# Side-chain changes in a nanobody designed against UreE

The target was the urease accessory protein UreE from Deinococcus roseus: MSTRLSGLKRSLLPQSAAEPVQTGPAAGLIRIDRLPEQTLQTLQTLQVVSLPMTCLDRHRVRRRLHTPDGLELGLALPTGTVLHPGMLLHLTPEKAYPIEAAPEEVLCIFPSSMEEALKVAHAIGNLHRDVQINGMQLCILHEPTMELALNRLGVHFERSTRAFLGKPAWEH

The starting nanobody, numbered sequentially along its chain, was: DVQLVESGGGLVQPGGSLRLSCAASESIFEGYPMAWYRQGPGEQRELVAVIYDDGKTLYADSVKGRFTISRDNAKNMVYLLMSNLRPEDTAVYYCNRVGYDPWGQGTQVTVSS

A model of the two together, with the target as the first chain:
């Protein structure tokens, strides 16, 4: 299965005409400007085709995306919409397309005390980074500047690839 | 590798109440809609209730007004409060993320006839 084609070499032809920009709606481009209504019946009976999205992808609600089963979706949701795992992005008579959190690079932080956990959370908040909190464990998206900050704090952390469900401070 | 443990089932008289609990791996619940399903004798597993991370809920018509789903993301728990139980509510109850395998062992609820 090839989703990428190598570049095609074109021969120079004396008779080549300028090609118009292709401007029609692509057959199969499906506009998503509202989320479908969900019922228990639709969730029970349809084939699920999950749409993996990173944390950043779940904020980009005006873009194209391709589904694993070959559809092309044109997202045109209202500005400020945030997608969450489990939301249905699209629904057909046979299939449901829920969003799934895709794995991405994170820093998982393991404070040794409640005091250390509070200091780390305060530092992350001051840097305006989204944080995922589970008990005393914290996770943030991987960035070299955040690695340096954590090293300066002296807290134990590990780099990992996993789903990131971090939230800004005002959503905790 | 999600592990789901349902508990709280038992034998109850018609009209009685039970509270089911579901524990799961901590990284799996947060952010996702969670659900309770049930499977009666000789029946297919059916979706009973869904709760989203933002607190929105959906219920099957057969349980609406009698069952309440709730979640505690800090504890990685999902609950089902069942009230005014009827014999037709007899089933094995399972929790899961909507649309995912595998399943836990479930918890048996038996409403005496």
């Amino acid at each position: 299965m090839s989703t990428r084609l190598s570049g095609l070499k074109r021969s120079l032809l004396p008779q080549s005409a300028a090609e118009p920009v292709q401007t029609g709606p692509a057959a199969g481009l499906i506009r998503i400007d509202r989320l479908p209504e969900q019922t228990l019946q639709t969730l029970q009976t349809l084939q699920v085709v999950s749409l993996p999205m990173t944390c950043l992808d779940r904020h980009r609600v005006r873009r194209r995306l391709h589904t694993p089963d070959g559809l092309e979706l044109g997202l045109a949701l209202p500005t400020g919409t945030v997608l969450h795992p489990g939301m249905l992005l699209h629904l057909t008579p046979e299939k449901a397309y829920p969003i799934e959190a895709a794995p991405e690079e994170v820093l998982c932080i393991f404070p040794s005390s409640m005091e250390e956990a509070l200091k780390v959370a305060h530092a992350i908040g001051n840097l305006h980074r989204d944080v995922q909190i589970n008990g005393m464990q914290l996770c943030i998206l991987h960035e070299p500047t955040m690695e340096l900050a954590l090293n300066r704090l002296g807290v134990h952390f590990e780099r990992s690839t996993r789903a990131f469900l971090g939230k800004p401070a005002w959503e905790h | 590798d999600v592990q789901l443990v349902e508990s709280g089932g038992g034998l109850v008289q018609p009209g009685g109440s039970l509270r089911l609990s579901c524990a799961a791996s901590e990284s799996i619940f947060e952010g996702y809609p969670m659900a309770w399903y049930r499977q009666g004798p000789g029946e297919q597993r059916e979706l009973v209730a869904v709760i989203y991370d933002d607190g929105k809920t959906l219920y099957a018509d057969s349980v609406k007004g009698r069952f309440t789903i709730s979640r505690d993301n800090a504890k990685n728990m999902v609950y089902l409060l069942m009230s005014n139980l009827r014999p037709e509510d007899t089933a094995v109850y399972y929790c899961n993320r909507v649309g995912y395998d595998p399943w836990g062992q479930g918890t048996q609820v038996t409403v005496s006839s």

All structures and binding effects described here are computational predictions, not measurements.

## Trial 1: P33Y and Y52H

P33Y in CDR1 and Y52H in CDR2 together ranked worse than the starting design. The binder's P33 had rested against target G86, while its Y52 packed on and hydrogen-bonded to target Q38. The variant could not be placed reliably. Tyrosine may have crowded the G86 loop, or the shorter histidine may have missed Q38.

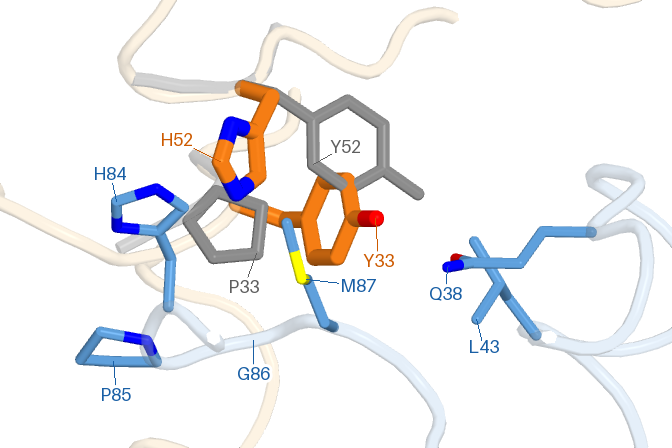
P33Y and Y52H near target Q38, P85 and G86, with old side chains gray, new ones orange and target residues blue. Only one of the repeated predictions is pictured each time, with dashes for its possible hydrogen bonds; the text goes by what most predictions agree on, which may be fewer bonds.

## Trial 2: E30D and Y52A

Combining E30D in CDR1 with Y52A was computed to be unfavorable. The binder's E30 had lain against target L165. Aspartate kept the charge on a shorter chain, whereas alanine removed the ring and hydroxyl available to target Q38. With no dependable pose, neither mutation could yet be singled out.

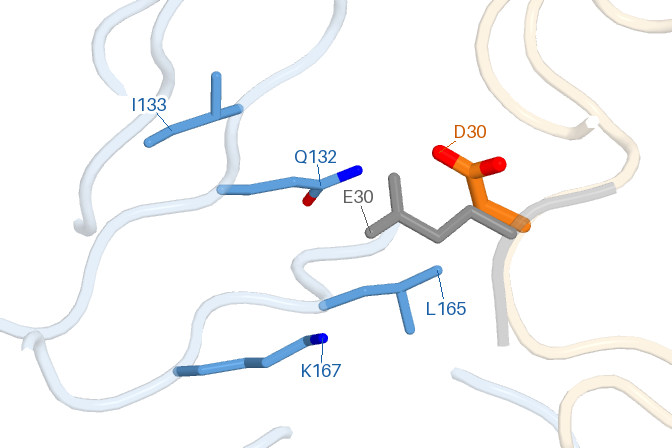
E30D beside target Q132, L165 and K167.

## Trial 3: E30S and L58V

The variant carrying E30S and the CDR2 mutation L58V ranked worse, and its position on the target was uncertain. Both side chains became shorter, plausibly withdrawing nonpolar surface: binder E30 had covered target L165, and binder L58 had met the helical target residue L40.

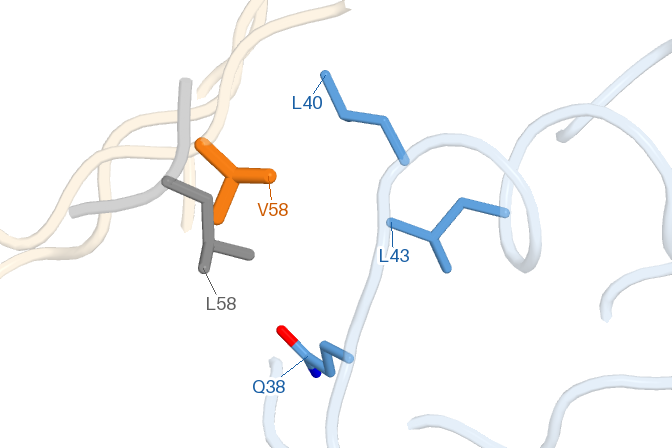
L58V near target Q38, L40 and L43.

## Trial 4: S27N

S27N in CDR1 ranked about the same, so the starting design remained the running best. Serine had only grazed target R162, and asparagine found no lasting partner. As the pose shifted, binder Y52 gained packing on target G86, while binder Y32 left target P85 and binder R45 lost its backbone hydrogen bond to target Q44. These changes may have offset one another.

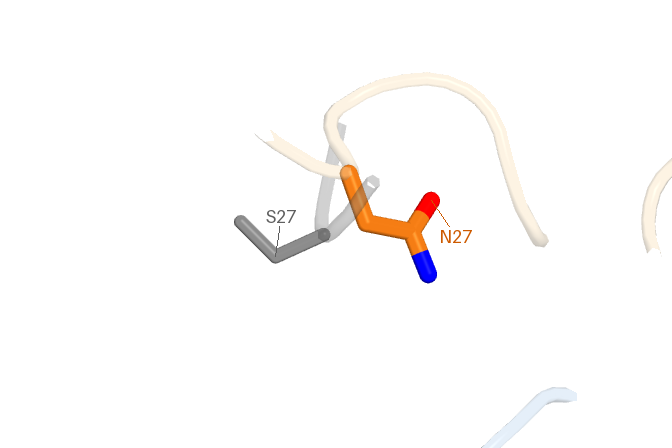
S27N, with the old binder laid onto the new pose and no target residue close enough to draw.

## Trial 5: Y52R and G99E

Y52R with the CDR3 mutation G99E was computed to be unfavorable. A flexible cation replaced the ring on target Q38, and a carboxylate appeared where glycine had brushed target V48. Burying charge beside valine could be costly, but no trustworthy pose emerged to test that idea.

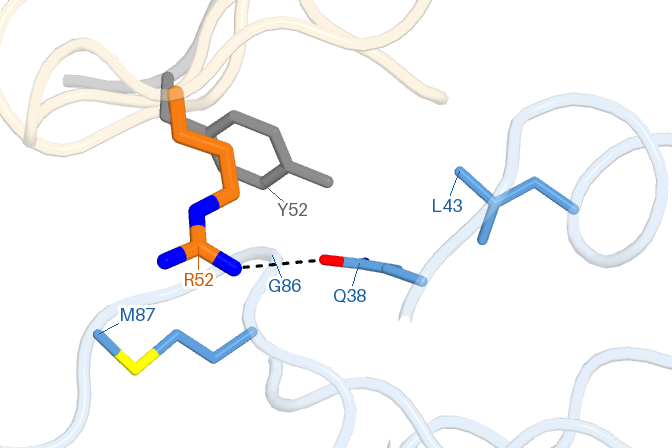
Y52R near target Q38, L43 and G86.

## Trial 6: V50W and L58I

Two CDR2 mutations, V50W and L58I, ranked worse together. Both original residues had packed on target L40, and the variant had no well-defined placement. Since both replacements were hydrophobic, shape was the likelier problem: tryptophan is much larger than valine, and isoleucine branches closer to the backbone than leucine.

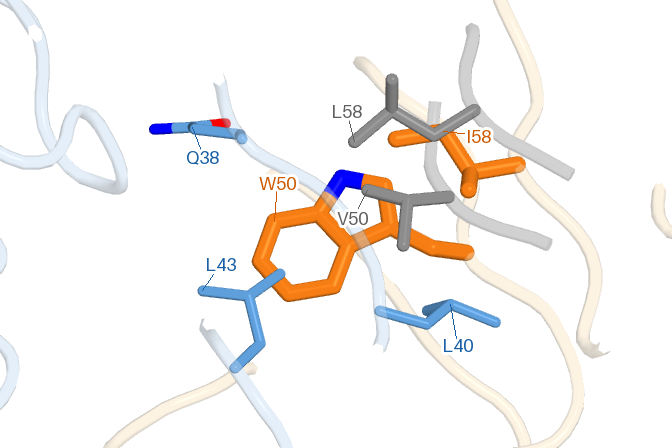
V50W and L58I around target Q38, L40 and L43.

## Trial 7: L58N and R97I

With L58N and the CDR3 mutation R97I, the design ranked worse. Asparagine put a polar amide where leucine had met target L40, and isoleucine removed a positive charge at the fringe of target E100. Either could have hurt, and the pose was too uncertain to say which.

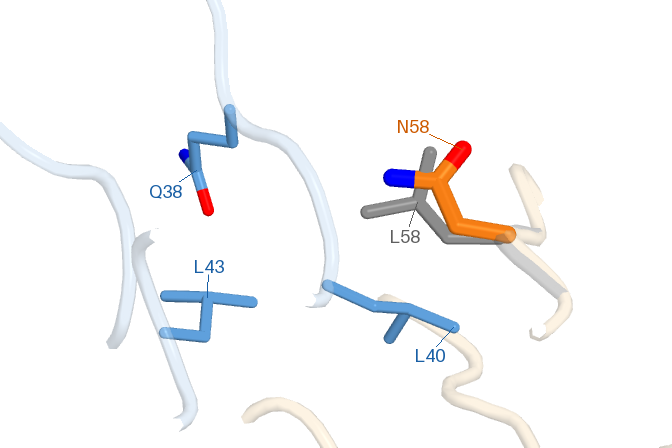
L58N laid onto the earlier pose, near target Q38, L40 and L43.

## Trial 8: E30D

Alone, E30D left the ranking essentially unchanged and was not kept. Aspartate packed on target L165 as glutamate had. This tolerance suggested that Y52A was the main liability in trial 2.

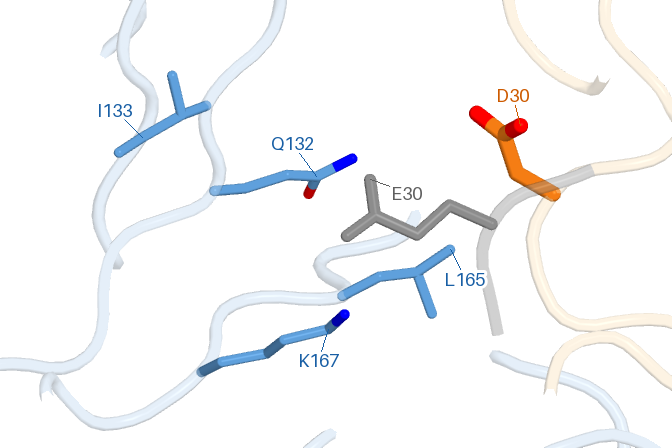
E30D with target Q132, I133, L165 and K167.

## Trial 9: Y52L and Y59W

The CDR2 pair Y52L and Y59W was computed to be unfavorable, and no convincing pose was found. Leucine kept hydrophobic bulk but could not reproduce tyrosine's hydrogen bond to target Q38. Tryptophan enlarged a residue that had only skimmed target L40 and may also have contributed.

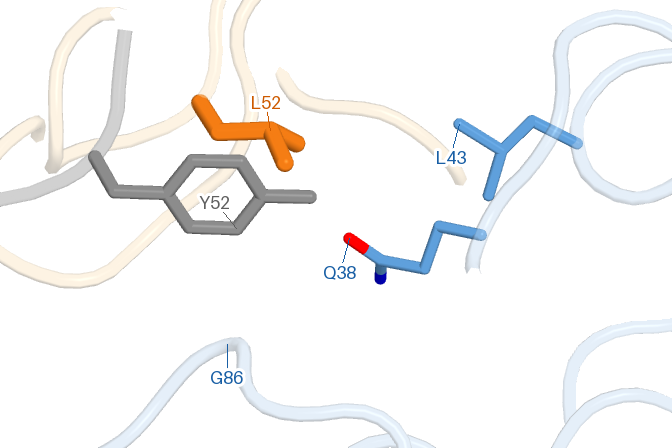
Y52L beside target Q38, L43 and G86.

## Trial 10: Y32V

The single CDR1 mutation Y32V ranked worse. Tyrosine had packed on target P85 and hydrogen-bonded to the backbone of target A101. The variant's placement was unresolved, but valine has neither the reach nor the hydroxyl to link that loop and strand, which probably explained the result.

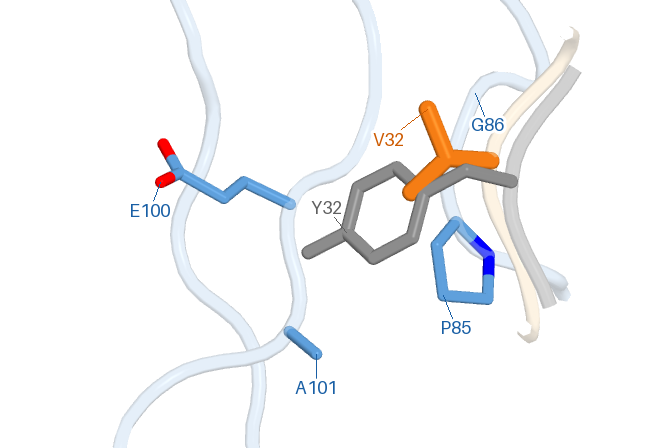
Y32V laid onto the earlier pose, near target P85, G86, E100 and A101.

## Trial 11: Y32S and V50A

Y32S together with V50A also ranked worse, without a reliable pose. Serine retained a hydroxyl, but probably on too short a side chain to span target P85 and A101. Alanine also reduced the surface available to target L40, so the cost could not be assigned to position 32 alone.

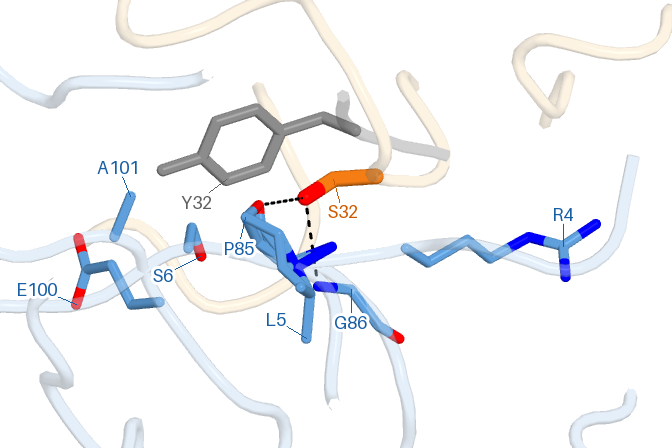
Y32S near target P85, G86, E100 and A101.

## Trial 12: P33T and V50W

Pairing P33T with V50W was computed to be unfavorable. Threonine replaced the rigid proline that had sat on target G86, and tryptophan added bulk facing target L40. A looser CDR1 or crowding at the helix was plausible, though the modelled complex was too uncertain to show either.

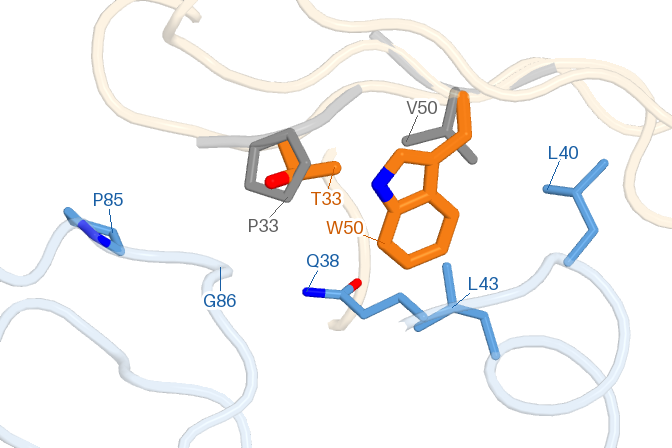
P33T and V50W laid onto the earlier pose, near target L40, P85 and G86.

## Trial 13: E26Q and D53N

E26Q in CDR1 and D53N in CDR2 ranked better, and both entered the running best. Neither acid had made a steady target contact. The binder's Q26 now hydrogen-bonded to target N134, while N53 stayed unengaged. In the shifted pose, binder A60 gained packing on target L40 as V50 lost it, and binder R97 formed a salt bridge with target E100. The new amide contact or the reduced negative charge may have helped, but the mutations were not tested separately.

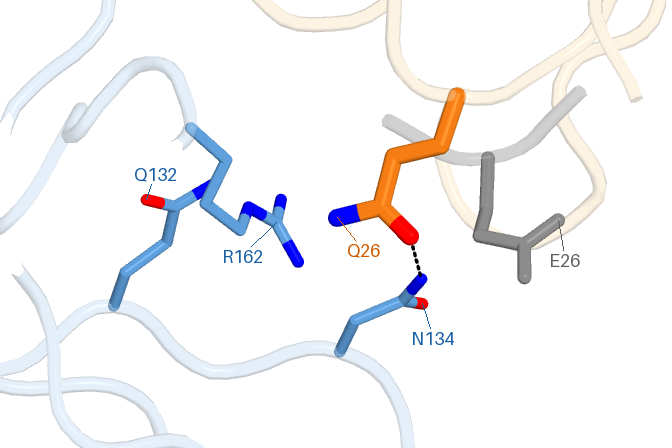
E26Q near target Q132, N134 and R162.

## Trial 14: G31S and G99Q

Adding G31S in CDR1 and G99Q ranked worse than the new running best. Both glycines had made only glancing contacts. Serine packed on target L165, and glutamine packed on target V48 and hydrogen-bonded to the backbone of target L46. However, the pose moved, separating binder E30 from target L165 and binder A60 from target L40. The new contacts apparently did not make up for the displacement.

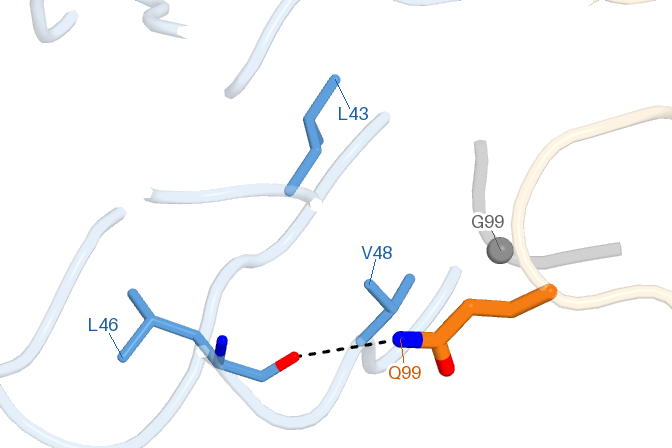
G99Q with target L43, L46 and V48.

## Trial 15: G31Y and G99L

G31Y with G99L was computed to be favorable, and this variant became the running best. Tyrosine packed on target H84, P85 and L165. Leucine reached target L43, V48 and P98, a nonpolar patch that glycine could not fill.

The CDR1 contacts rearranged as the pose shifted. Binder E30 traded its hydrogen bond to target Q132 and packing on L165 for a salt bridge with target K167. Binder Y32 gained packing on target G86 and switched its hydrogen bond from target A101 to E100. Either mutation could have supplied the improvement.

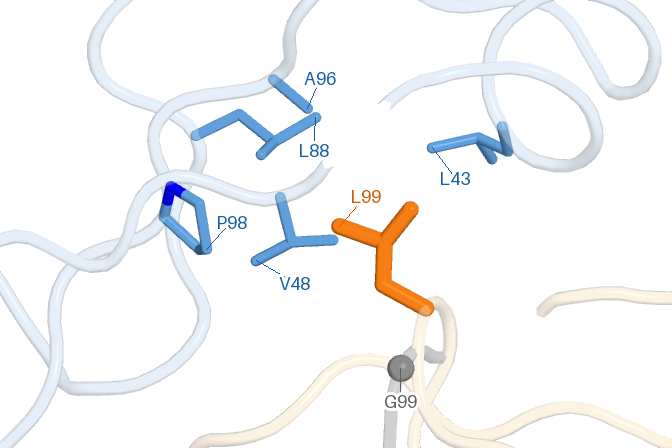
G99L among target L43, V48, L88, A96 and P98, with the old binder laid onto the new pose.

## Trial 16: S27N and P33A

The CDR1 combination S27N and P33A ranked worse. Asparagine lost serine's faint contact with target I133, and alanine lost proline's packing on target G86. The pose shifted, and binder Y32 no longer hydrogen-bonded to target E100. Because S27N had been neutral in the starting design, losing proline was the likelier cause.

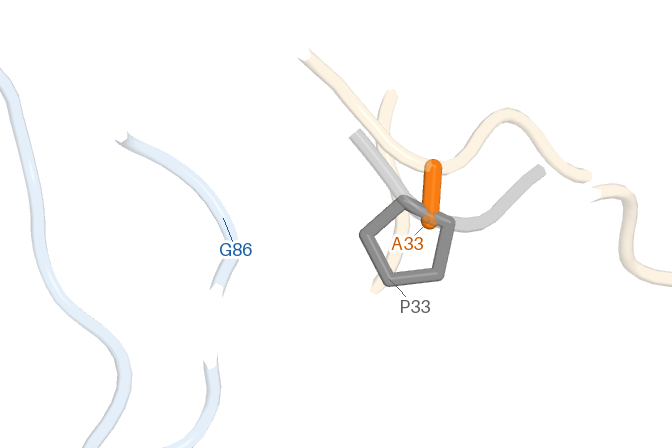
P33A beside target G86.

## Trial 17: Y52D and Y59K

Y52D and Y59K together ranked far worse. Aspartate kept neither the packing nor the hydrogen bond with target Q38, while lysine remained at the edge of target L40, as tyrosine had. Binder Y31 gained a hydrogen bond to the backbone of target L165 but left H84 and P85, and binder Y32 lost its bond to target E100. The losses at Q38 suggested Y52D as the larger problem, although it was not isolated.

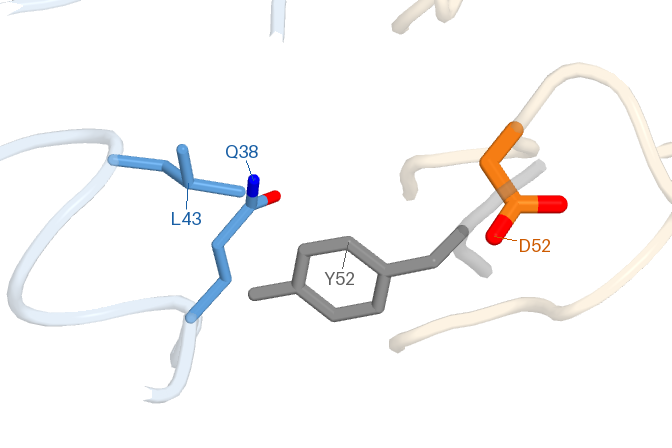
Y52D near target Q38 and L43.

## Trial 18: Y31G

Reverting position 31 with Y31G ranked better and was kept. Glycine gave up the ring's packing on target H84, P85 and L165, but the pose shifted and earlier contacts returned. Binder E30 again engaged target Q132 and L165, and binder Y32 bonded to the backbone of target A101. The salt bridge to target K167 disappeared, as did the hydrogen bonds from binder Y32 and Y100 to target E100.

The tyrosine had apparently kept its neighbors from a better arrangement. This variant differed from that of trial 13 only by G99L, so the gain in trial 15 could now be credited to leucine.

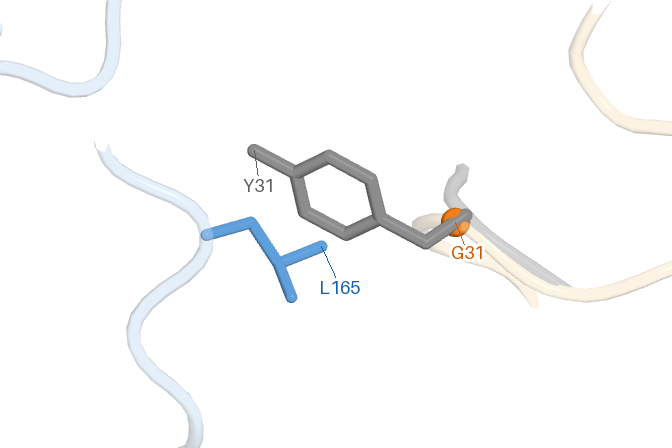
Y31G near target L165, with the old binder laid onto the new pose.

## What the predictions favor against UreE

The best design overall carried E26Q, D53N and G99L. It ranked far better than the start and had a confidently predicted interface.

Its sequence was: DVQLVESGGGLVQPGGSLRLSCAASQSIFEGYPMAWYRQGPGEQRELVAVIYNDGKTLYADSVKGRFTISRDNAKNMVYLLMSNLRPEDTAVYYCNRVLYDPWGQGTQVTVSS

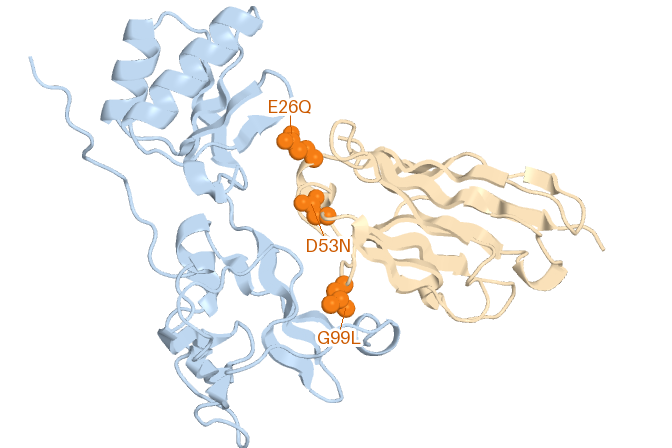
The final complex, with the target pale blue, the binder pale orange and side chains that differ from the start as orange spheres.

The predictions favored aliphatic side chains on the target's nonpolar surface. Binder L99 packed on target L43, V48, L88, A96 and P98, with binder V98 also on L43 and binder L47 and L58 on target L40. Polar residues at 99, replacements at 58 and tryptophan at 50 appeared only in pairs that ranked worse.

Tyrosine was favored where packing and hydrogen bonding went together: binder Y32 at target P85 and A101, and binder Y52 at target Q38. Proline at 33 suited target G86. Every variant replacing one of these ranked worse, although only Y32V was tested alone.

At position 30, glutamate engaged target Q132 and L165, and aspartate had been tolerated in the starting design. Amides at 26 and 53 were favored as a pair, though neither was among the main final contacts. Position 31 did best as glycine, and the predictions argued against bulk there, even when it added contacts of its own.